A site rich in alanine, glycine and leucine gives an antibody few polar side chains to pair with, so recognition has to come largely from fitting small nonpolar groups and reaching exposed backbone. That was the problem posed by a DUF2190 family protein from a Candidatus Woesearchaeota archaeon. All structures here were computed, and every statement about binding is a prediction from the modeled interface, not a measurement.

Target sequence: MAIITSYPVVQPEKGDYLIGSKIDNTGGQVNPTKNFTVESVVNVVFSGLPKYQDNAAALAGGLAVGQQYQTNGLGAAPLNVAGIVMIVQ

Starting Fv: VH: QVQLKQSDAELVKPGASVKISCKASGYTSSTAVDHWVKQKPEQGLDWIGYILLEDGITKYNEKFKDKVTLTADKSSSTASMHLNSLTSEDSAVYFCKRQIQGLQYWGQGTTLTVSS VL: DILMTQSHKFMSTSVGDRVSITCKASQDVQYMVAWYQQKPGRSPKVLIYSASNRYTGVPDRFTGSGSGTDFTLTISNVQSEDLTDYFCQQTFDSPQTFGVGTKLELK

Structure prediction before any mutation:
Amino acid sequence: MAIITSYPVVQPEKGDYLIGSKIDNTGGQVNPTKNFTVESVVNVVFSGLPKYQDNAAALAGGLAVGQQYQTNGLGAAPLNVAGIVMIVQ
Amino acid sequence: QVQLKQSDAELVKPGASVKISCKASGYTSSTAVDHWVKQKPEQGLDWIGYILLEDGITKYNEKFKDKVTLTADKSSSTASMHLNSLTSEDSAVYFCKRQIQGLQYWGQGTTLTVSS
Amino acid sequence: DILMTQSHKFMSTSVGDRVSITCKASQDVQYMVAWYQQKPGRSPKVLIYSASNRYTGVPDRFTGSGSGTDFTLTISNVQSEDLTDYFCQQTFDSPQTFGVGTKLELK
């Protein structure tokens, strides 16, 4: 395994790969090391941002103060637009 | 160590009202949400609603809206559920669940028996 | 209201087995599902939050998976103390509905 700090720091592009382990929950792990595209990692992160109507709903949904969510469009104005990134207060 | 204590079991008559309390200890000032859950024997869990202790914001399951009122006292870390116009359908175990900074704590449950 | 369906009310198993309990949401709930264990006469105990995150102190034989509408709690190497009730709950939207539960029994 190479020491990661020995590589130059560069700006990634969508099609670049990150190397990692793919977890298999069926019990067998053969050759878990896989490449992930930068785009695929970003899509997982973005699709994973929880959706809540407002701060109270986010707290009640299990988020802690300081965690992030996006609005689902069902809140009162001005939070009646989906996709607004919010920080739980 | 956070601990939740619910009020003792109640035996009441139809038409009465009851207050079930849930007091937390072992945590300091933080945003907390108190949820209430109903469980009848051999049935699933029904989510009743929540109250935010900081500012008293509530949300109710529509099926309990006319039955339940949630209140909170931030200074004593106590949430309470008031049940009105009791019938035999209200006989159940009621749990409070307190969320504190993303962690969950459950009360021991309060058995309510409505019997004539 | 979001319906959480646990298709099996009862499941038979043996100590040492692997068992999977399923839960289906009536609409997309992202990963906002929790799994609970409940022993008779006791409060629910959270096992899994956010579909796949094991709660503090929960043995690693308990594994949660899924997102969207299909969720699974898997218990590997079932122990005798695991023969009890399991519930899923969505925390995506109010009312934060529960599945009806699955009782794990000795075969």

Residues are numbered sequentially along each chain, not by an antibody scheme, and those without a VH or VL label belong to the target. The site comprised a loop from Leu49 to Gln53, a short helix containing Ala56, Leu59, Ala60 and Gly61, and a following loop from Gly62 to Val65.

In the starting model, VH Val33, VH His35, VH Tyr50 and VH Leu52 covered the helix, and VH Thr31 touched Val65. VL Gln30 and VL Met32 lay against the first loop, while VL Thr91 bridged Tyr52 and Gly61. Each step mutated the incumbent, the best design up to that point, and was compared with it.

Step 1 combined VH Gln99→Asn/VL Phe92→Gln/VL Gln96→Asp and was predicted to stabilize the complex. In CDR-H3, the shorter amide of VH Asn99 hydrogen-bonded to the backbone of Ala60, where the glutamine had reached that of Leu59. In CDR-L3, VL Phe92 had only grazed Lys51 and Tyr52, whereas VL Gln92 packed against Pro50 and Lys51 and hydrogen-bonded to the Lys51 backbone, which a phenyl ring cannot do. VL Asp96 gave up the glutamine's bond to the Ala60 backbone and made no lasting contact.

Nearby, VL Gln30 traded its backbone hydrogen bonds and its packing on Lys51 for packing on Gly48 and Leu49, and VL Tyr31 came to rest on Pro50. No single mutation could be credited, and all three were carried forward.

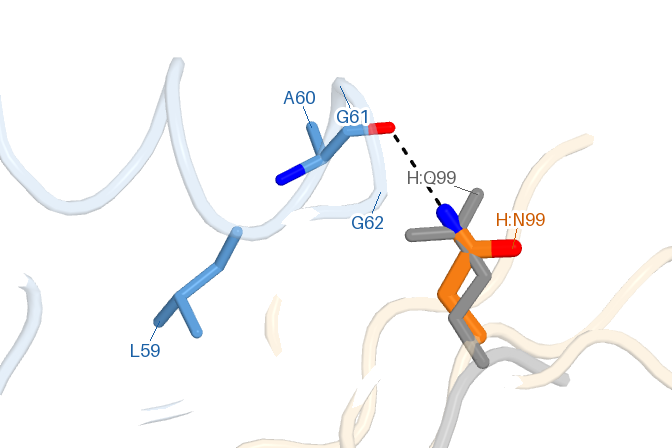
VH Gln99→Asn beside Leu59, Ala60, Gly61 and Gly62, with the old side chain in gray, the new one in orange and target residues in blue. Dashes in these pictures mark polar contacts in a single prediction; the text goes by what most predictions agree on, which may be fewer bonds.

Step 2, VH His35→Tyr/VH Tyr50→Phe/VL Met32→Tyr, was predicted to be strongly deleterious. VH His35 had hydrogen-bonded to the Ala60 backbone and, like VH Tyr50, packed on that alanine; VL Met32 had lain against Pro50 and Leu63. The variant could not be placed reliably on the target. Two bulkier rings may have crowded the interface, although the lost hydroxyl at VH 50 could also have contributed. The incumbent was kept.

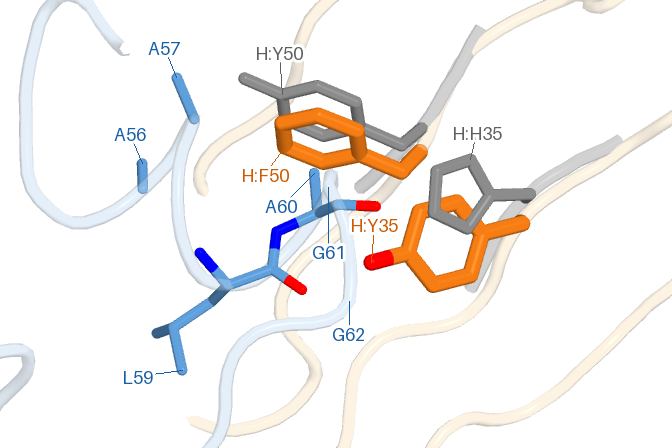
VH Tyr50→Phe/VH His35→Tyr overlaid on the earlier pose, near Ala56, Leu59, Ala60 and Gly61.

The calculation strongly disfavored step 3, VH Thr31→Ser/VL Gln30→Leu/VL Gln92→Tyr. In the incumbent, VH Thr31 packed on Leu59 and Val65, VL Gln30 on Gly48 through Pro50, and VL Gln92 bonded to the Lys51 backbone. The mutations removed a methyl group from a nonpolar patch and two amides from beside exposed backbone. Any of these losses might explain why no dependable binding mode emerged, and the set was discarded.

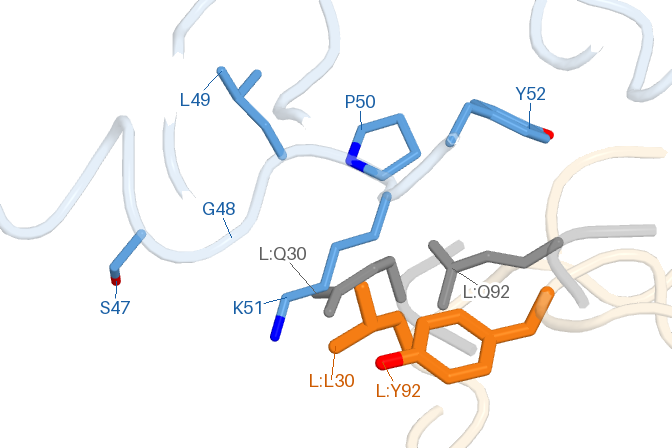
VL Gln30→Leu/VL Gln92→Tyr beside the target segment from Ser47 to Tyr52.

In step 4, VH Leu53→Ile was predicted to be beneficial and entered the incumbent. Neither isomer made steady contact with the target from this CDR-H2 position, and the only change elsewhere was that VH Gln101 stopped packing on Ala64. The contacts did not explain the gain, though a β-branched side chain might have influenced the shape of the loop.

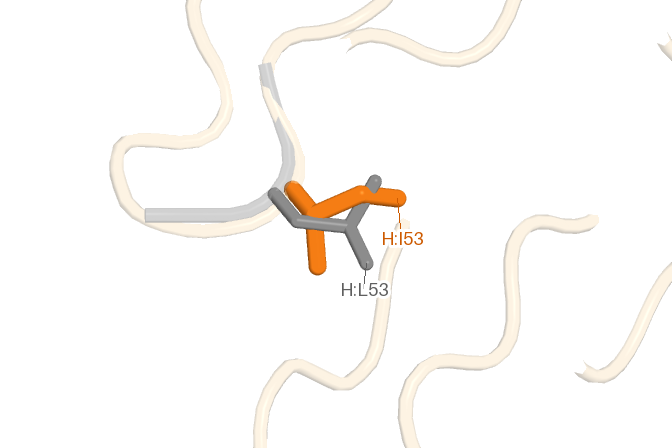
VH Leu53→Ile, with no target residue close enough to be drawn.

Step 5 introduced VL Tyr31→Leu, which was predicted to destabilize the complex markedly. The tyrosine in CDR-L1 had packed on Pro50, but the leucine found no stable partner. VL Gln30 shifted from packing on Leu49 and Pro50 to hydrogen bonding with the backbones of Ser47 and Leu49, and VL Met32 lost Leu63. Aromatic faces pair well with proline rings, and the new hydrogen bonds apparently did not make up for the lost packing. The tyrosine stayed.

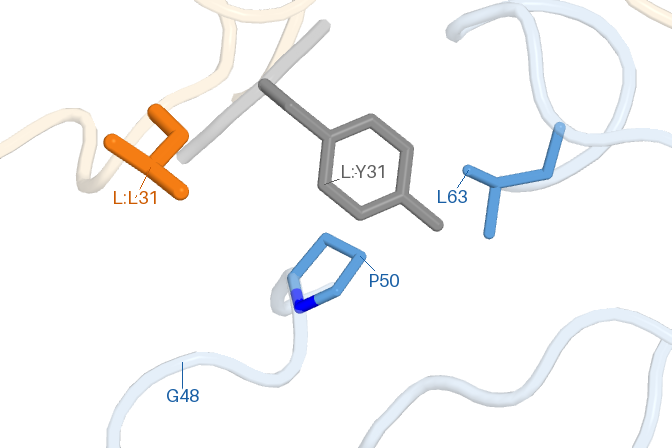
VL Tyr31→Leu with Gly48, Pro50 and Leu63.

For step 6, VH Val33→Leu/VH Tyr50→Asn/VH Gly102→Ala, the predicted effect was very harmful. VH Val33 had packed on Leu59 and Ala60, VH Tyr50 on Ala60, and VH Gly102 had skimmed Gly62 through Ala64. The variant's position on the target was uncertain. Added bulk at two close approaches and the removal of an aromatic wall were all plausible causes, and none of the mutations was kept.

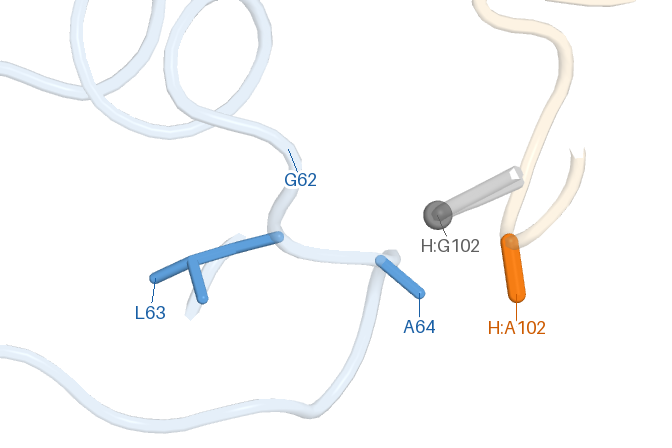
VH Gly102→Ala superimposed on the earlier pose, next to Gly62, Leu63 and Ala64.

Step 7 tested VH Val33→Leu/VH Leu52→Glu/VL Gln30→Gly and was heavily disfavored by the calculation. Besides enlarging the valine over the helix, it put a carboxylate where VH Leu52 had covered Ala56 and removed the side chain that lay along Gly48 through Pro50. No trustworthy pose resulted, and the incumbent stood. VH Val33→Leu had now appeared in two disfavored sets, but its own contribution remained unresolved.

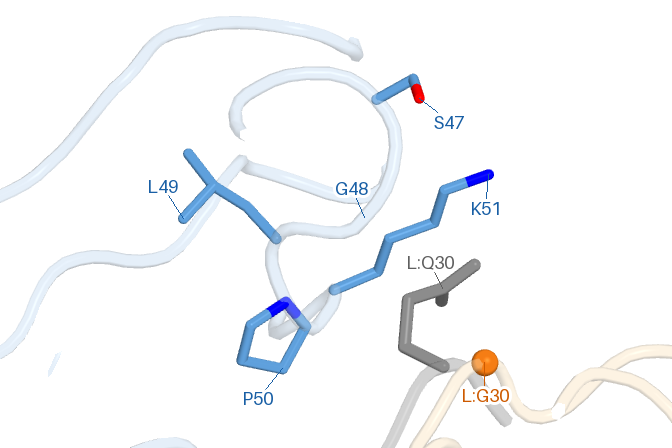
VL Gln30→Gly mapped onto the earlier pose, alongside Ser47 through Lys51.

Step 8, VL Gln30→Ser, was predicted to be helpful. The glutamine had packed along Gly48, Leu49 and Pro50 without a hydrogen bond. Serine kept the Pro50 contact and bonded to the Gly48 backbone, while VL Met32 gained packing on Gly62. A short hydroxyl side chain probably reached the backbone with less flexibility to lose and let CDR-L1 settle more closely. This variant became the incumbent.

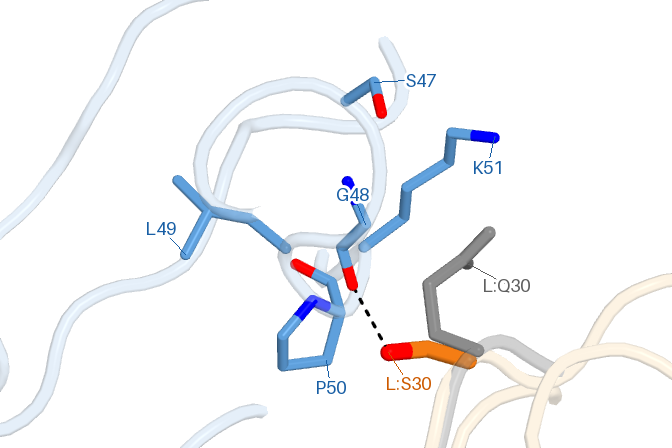
VL Gln30→Ser beside Gly48, Leu49 and Pro50.

VH Ser30→Thr, in step 9, was predicted to be neutral. Neither residue engaged the target steadily from this CDR-H1 position, so the added methyl group presumably had nothing to pack against. Serine was retained.

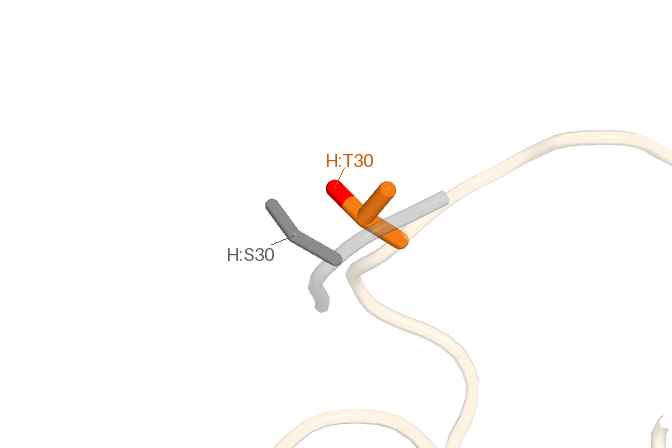
VH Ser30→Thr, with no target residue within drawing range.

In step 10, VL Ser30→Lys was predicted to be highly destabilizing. It removed the hydroxyl that bonded to the Gly48 backbone beside Pro50, and the complex could no longer be modeled with confidence. A long cationic side chain may have fitted poorly here, particularly with Lys51 nearby. The mutation was rejected.

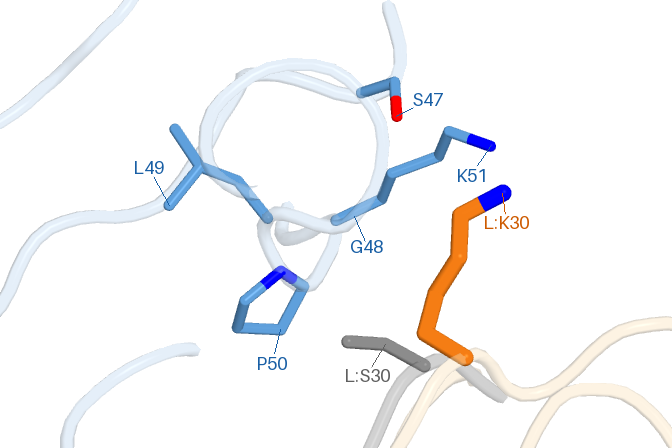
VL Ser30→Lys laid onto the earlier pose, near Gly48, Pro50 and Lys51.

Step 11 made VL Gln92→Arg, with a severely deleterious predicted effect. The glutamine had packed on Lys51 and bonded to its backbone; the arginine variant had no well-defined pose. Although arginine can donate hydrogen bonds, its greater length and a positive charge next to the lysine probably worked against it. Glutamine remained in place.

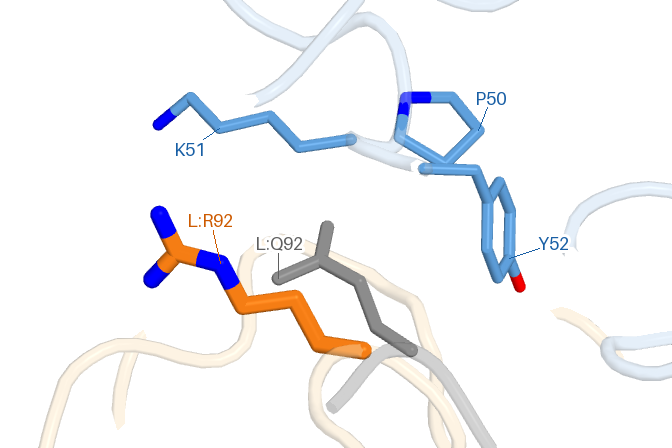
VL Gln92→Arg overlaid on the earlier pose, with Pro50, Lys51 and Tyr52.

Step 12, VH Ile53→Leu/VH Ile57→Thr/VL Ser30→Gln, was disfavored by the calculation, though less sharply. VH Ile57 had packed on Ala56, which the smaller threonine only brushed, and VH 53 remained out of contact. VL Gln30 resumed its packing along Gly48 through Pro50 without the serine's hydrogen bond. VL Met32 lost Gly62, and VH Gln101 regained Ala64. Because the set reversed two earlier gains, the decline could not be assigned to the threonine. The incumbent was unchanged.

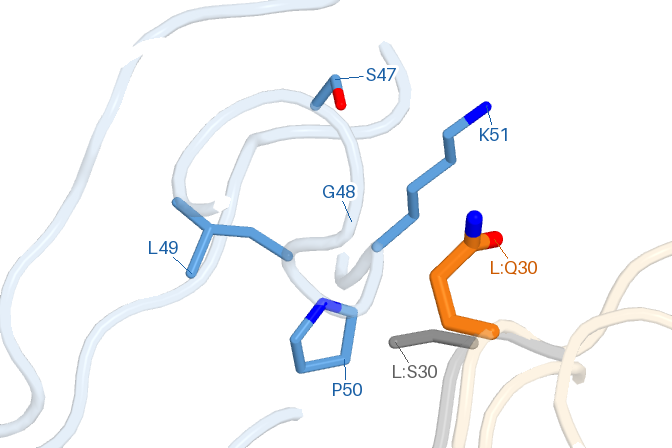
VL Ser30→Gln against the segment from Ser47 to Lys51.

The calculation strongly disfavored VH Leu52→Arg in step 13. The leucine had covered Ala56, and its replacement left the binding mode unresolved. An alanine methyl offers nothing to offset the burial of a charge, an explanation that would also fit the glutamate in step 7. Leucine was kept.

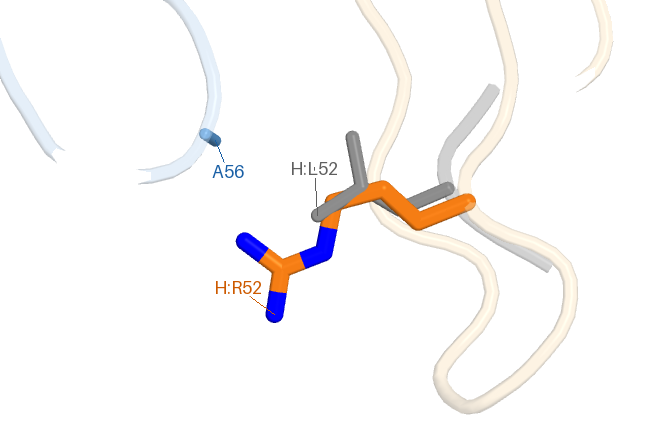
VH Leu52→Arg superimposed on the earlier pose, facing Ala56.

Step 14 applied VH Tyr50→Asn alone, and it was predicted to be very harmful. The tyrosine had packed on Ala60, and with asparagine no credible pose was obtained. A small amide probably could not replace the broad ring over the helix. This mutation, again discarded, could by itself have accounted for the outcome of step 6.

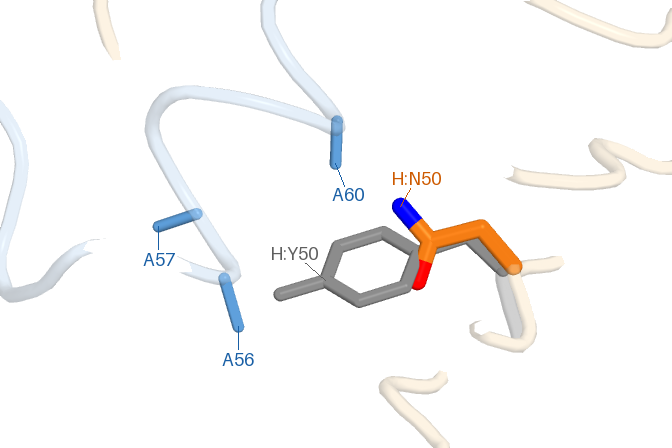
VH Tyr50→Asn placed on the earlier pose, near Ala56, Ala57 and Ala60.

In step 15, VH Thr31→Tyr was predicted to destabilize the complex greatly. The threonine had packed on Leu59, whereas the tyrosine variant could not be positioned with any certainty. The ring may have been too large for this edge of the site, and the threonine stayed.

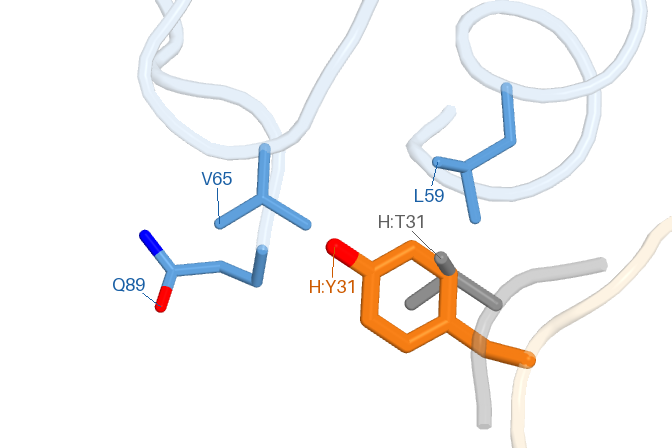
VH Thr31→Tyr laid onto the earlier pose, with Leu59, Val65 and Gln89.

The best design overall was that of step 8, carrying VH Leu53→Ile/VH Gln99→Asn/VL Gln30→Ser/VL Phe92→Gln/VL Gln96→Asp. The calculation favored it over the start by a wide margin, although its modeled interface was only moderately confident.

Final Fv: VH: QVQLKQSDAELVKPGASVKISCKASGYTSSTAVDHWVKQKPEQGLDWIGYILIEDGITKYNEKFKDKVTLTADKSSSTASMHLNSLTSEDSAVYFCKRNIQGLQYWGQGTTLTVSS VL: DILMTQSHKFMSTSVGDRVSITCKASQDVSYMVAWYQQKPGRSPKVLIYSASNRYTGVPDRFTGSGSGTDFTLTISNVQSEDLTDYFCQQTQDSPDTFGVGTKLELK

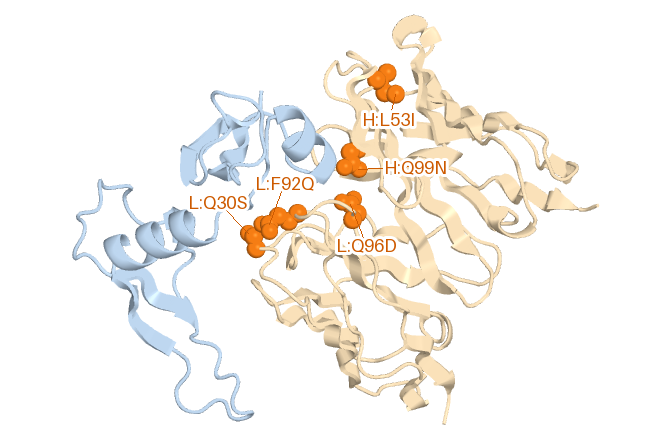
The final complex, with the target in pale blue, the Fv in pale orange and side chains that differ from the start as orange spheres.

The predictions favored nonpolar cover for the helix: VH Leu52 and VH Ile57 on Ala56, the VH Tyr50 ring on Ala60, and compact VH Thr31 and VH Val33 against Leu59. Pro50 was best served by aromatic VL Tyr31, with flexible VL Met32 alongside. Uncharged polar residues secured the backbone: VL Ser30 at Gly48, VL Gln92 at Lys51, VL Thr91 at Tyr52 and Gly61, and VH His35 and VH Asn99 at Ala60. Isoleucine was preferred at VH 53 despite making no steady contact.

On the evidence of single mutations, the changes to avoid were positive charge at VL 30, VL 92 or VH 52, loss of the ring at VL 31 or VH 50, and a bulky aromatic at VH 31.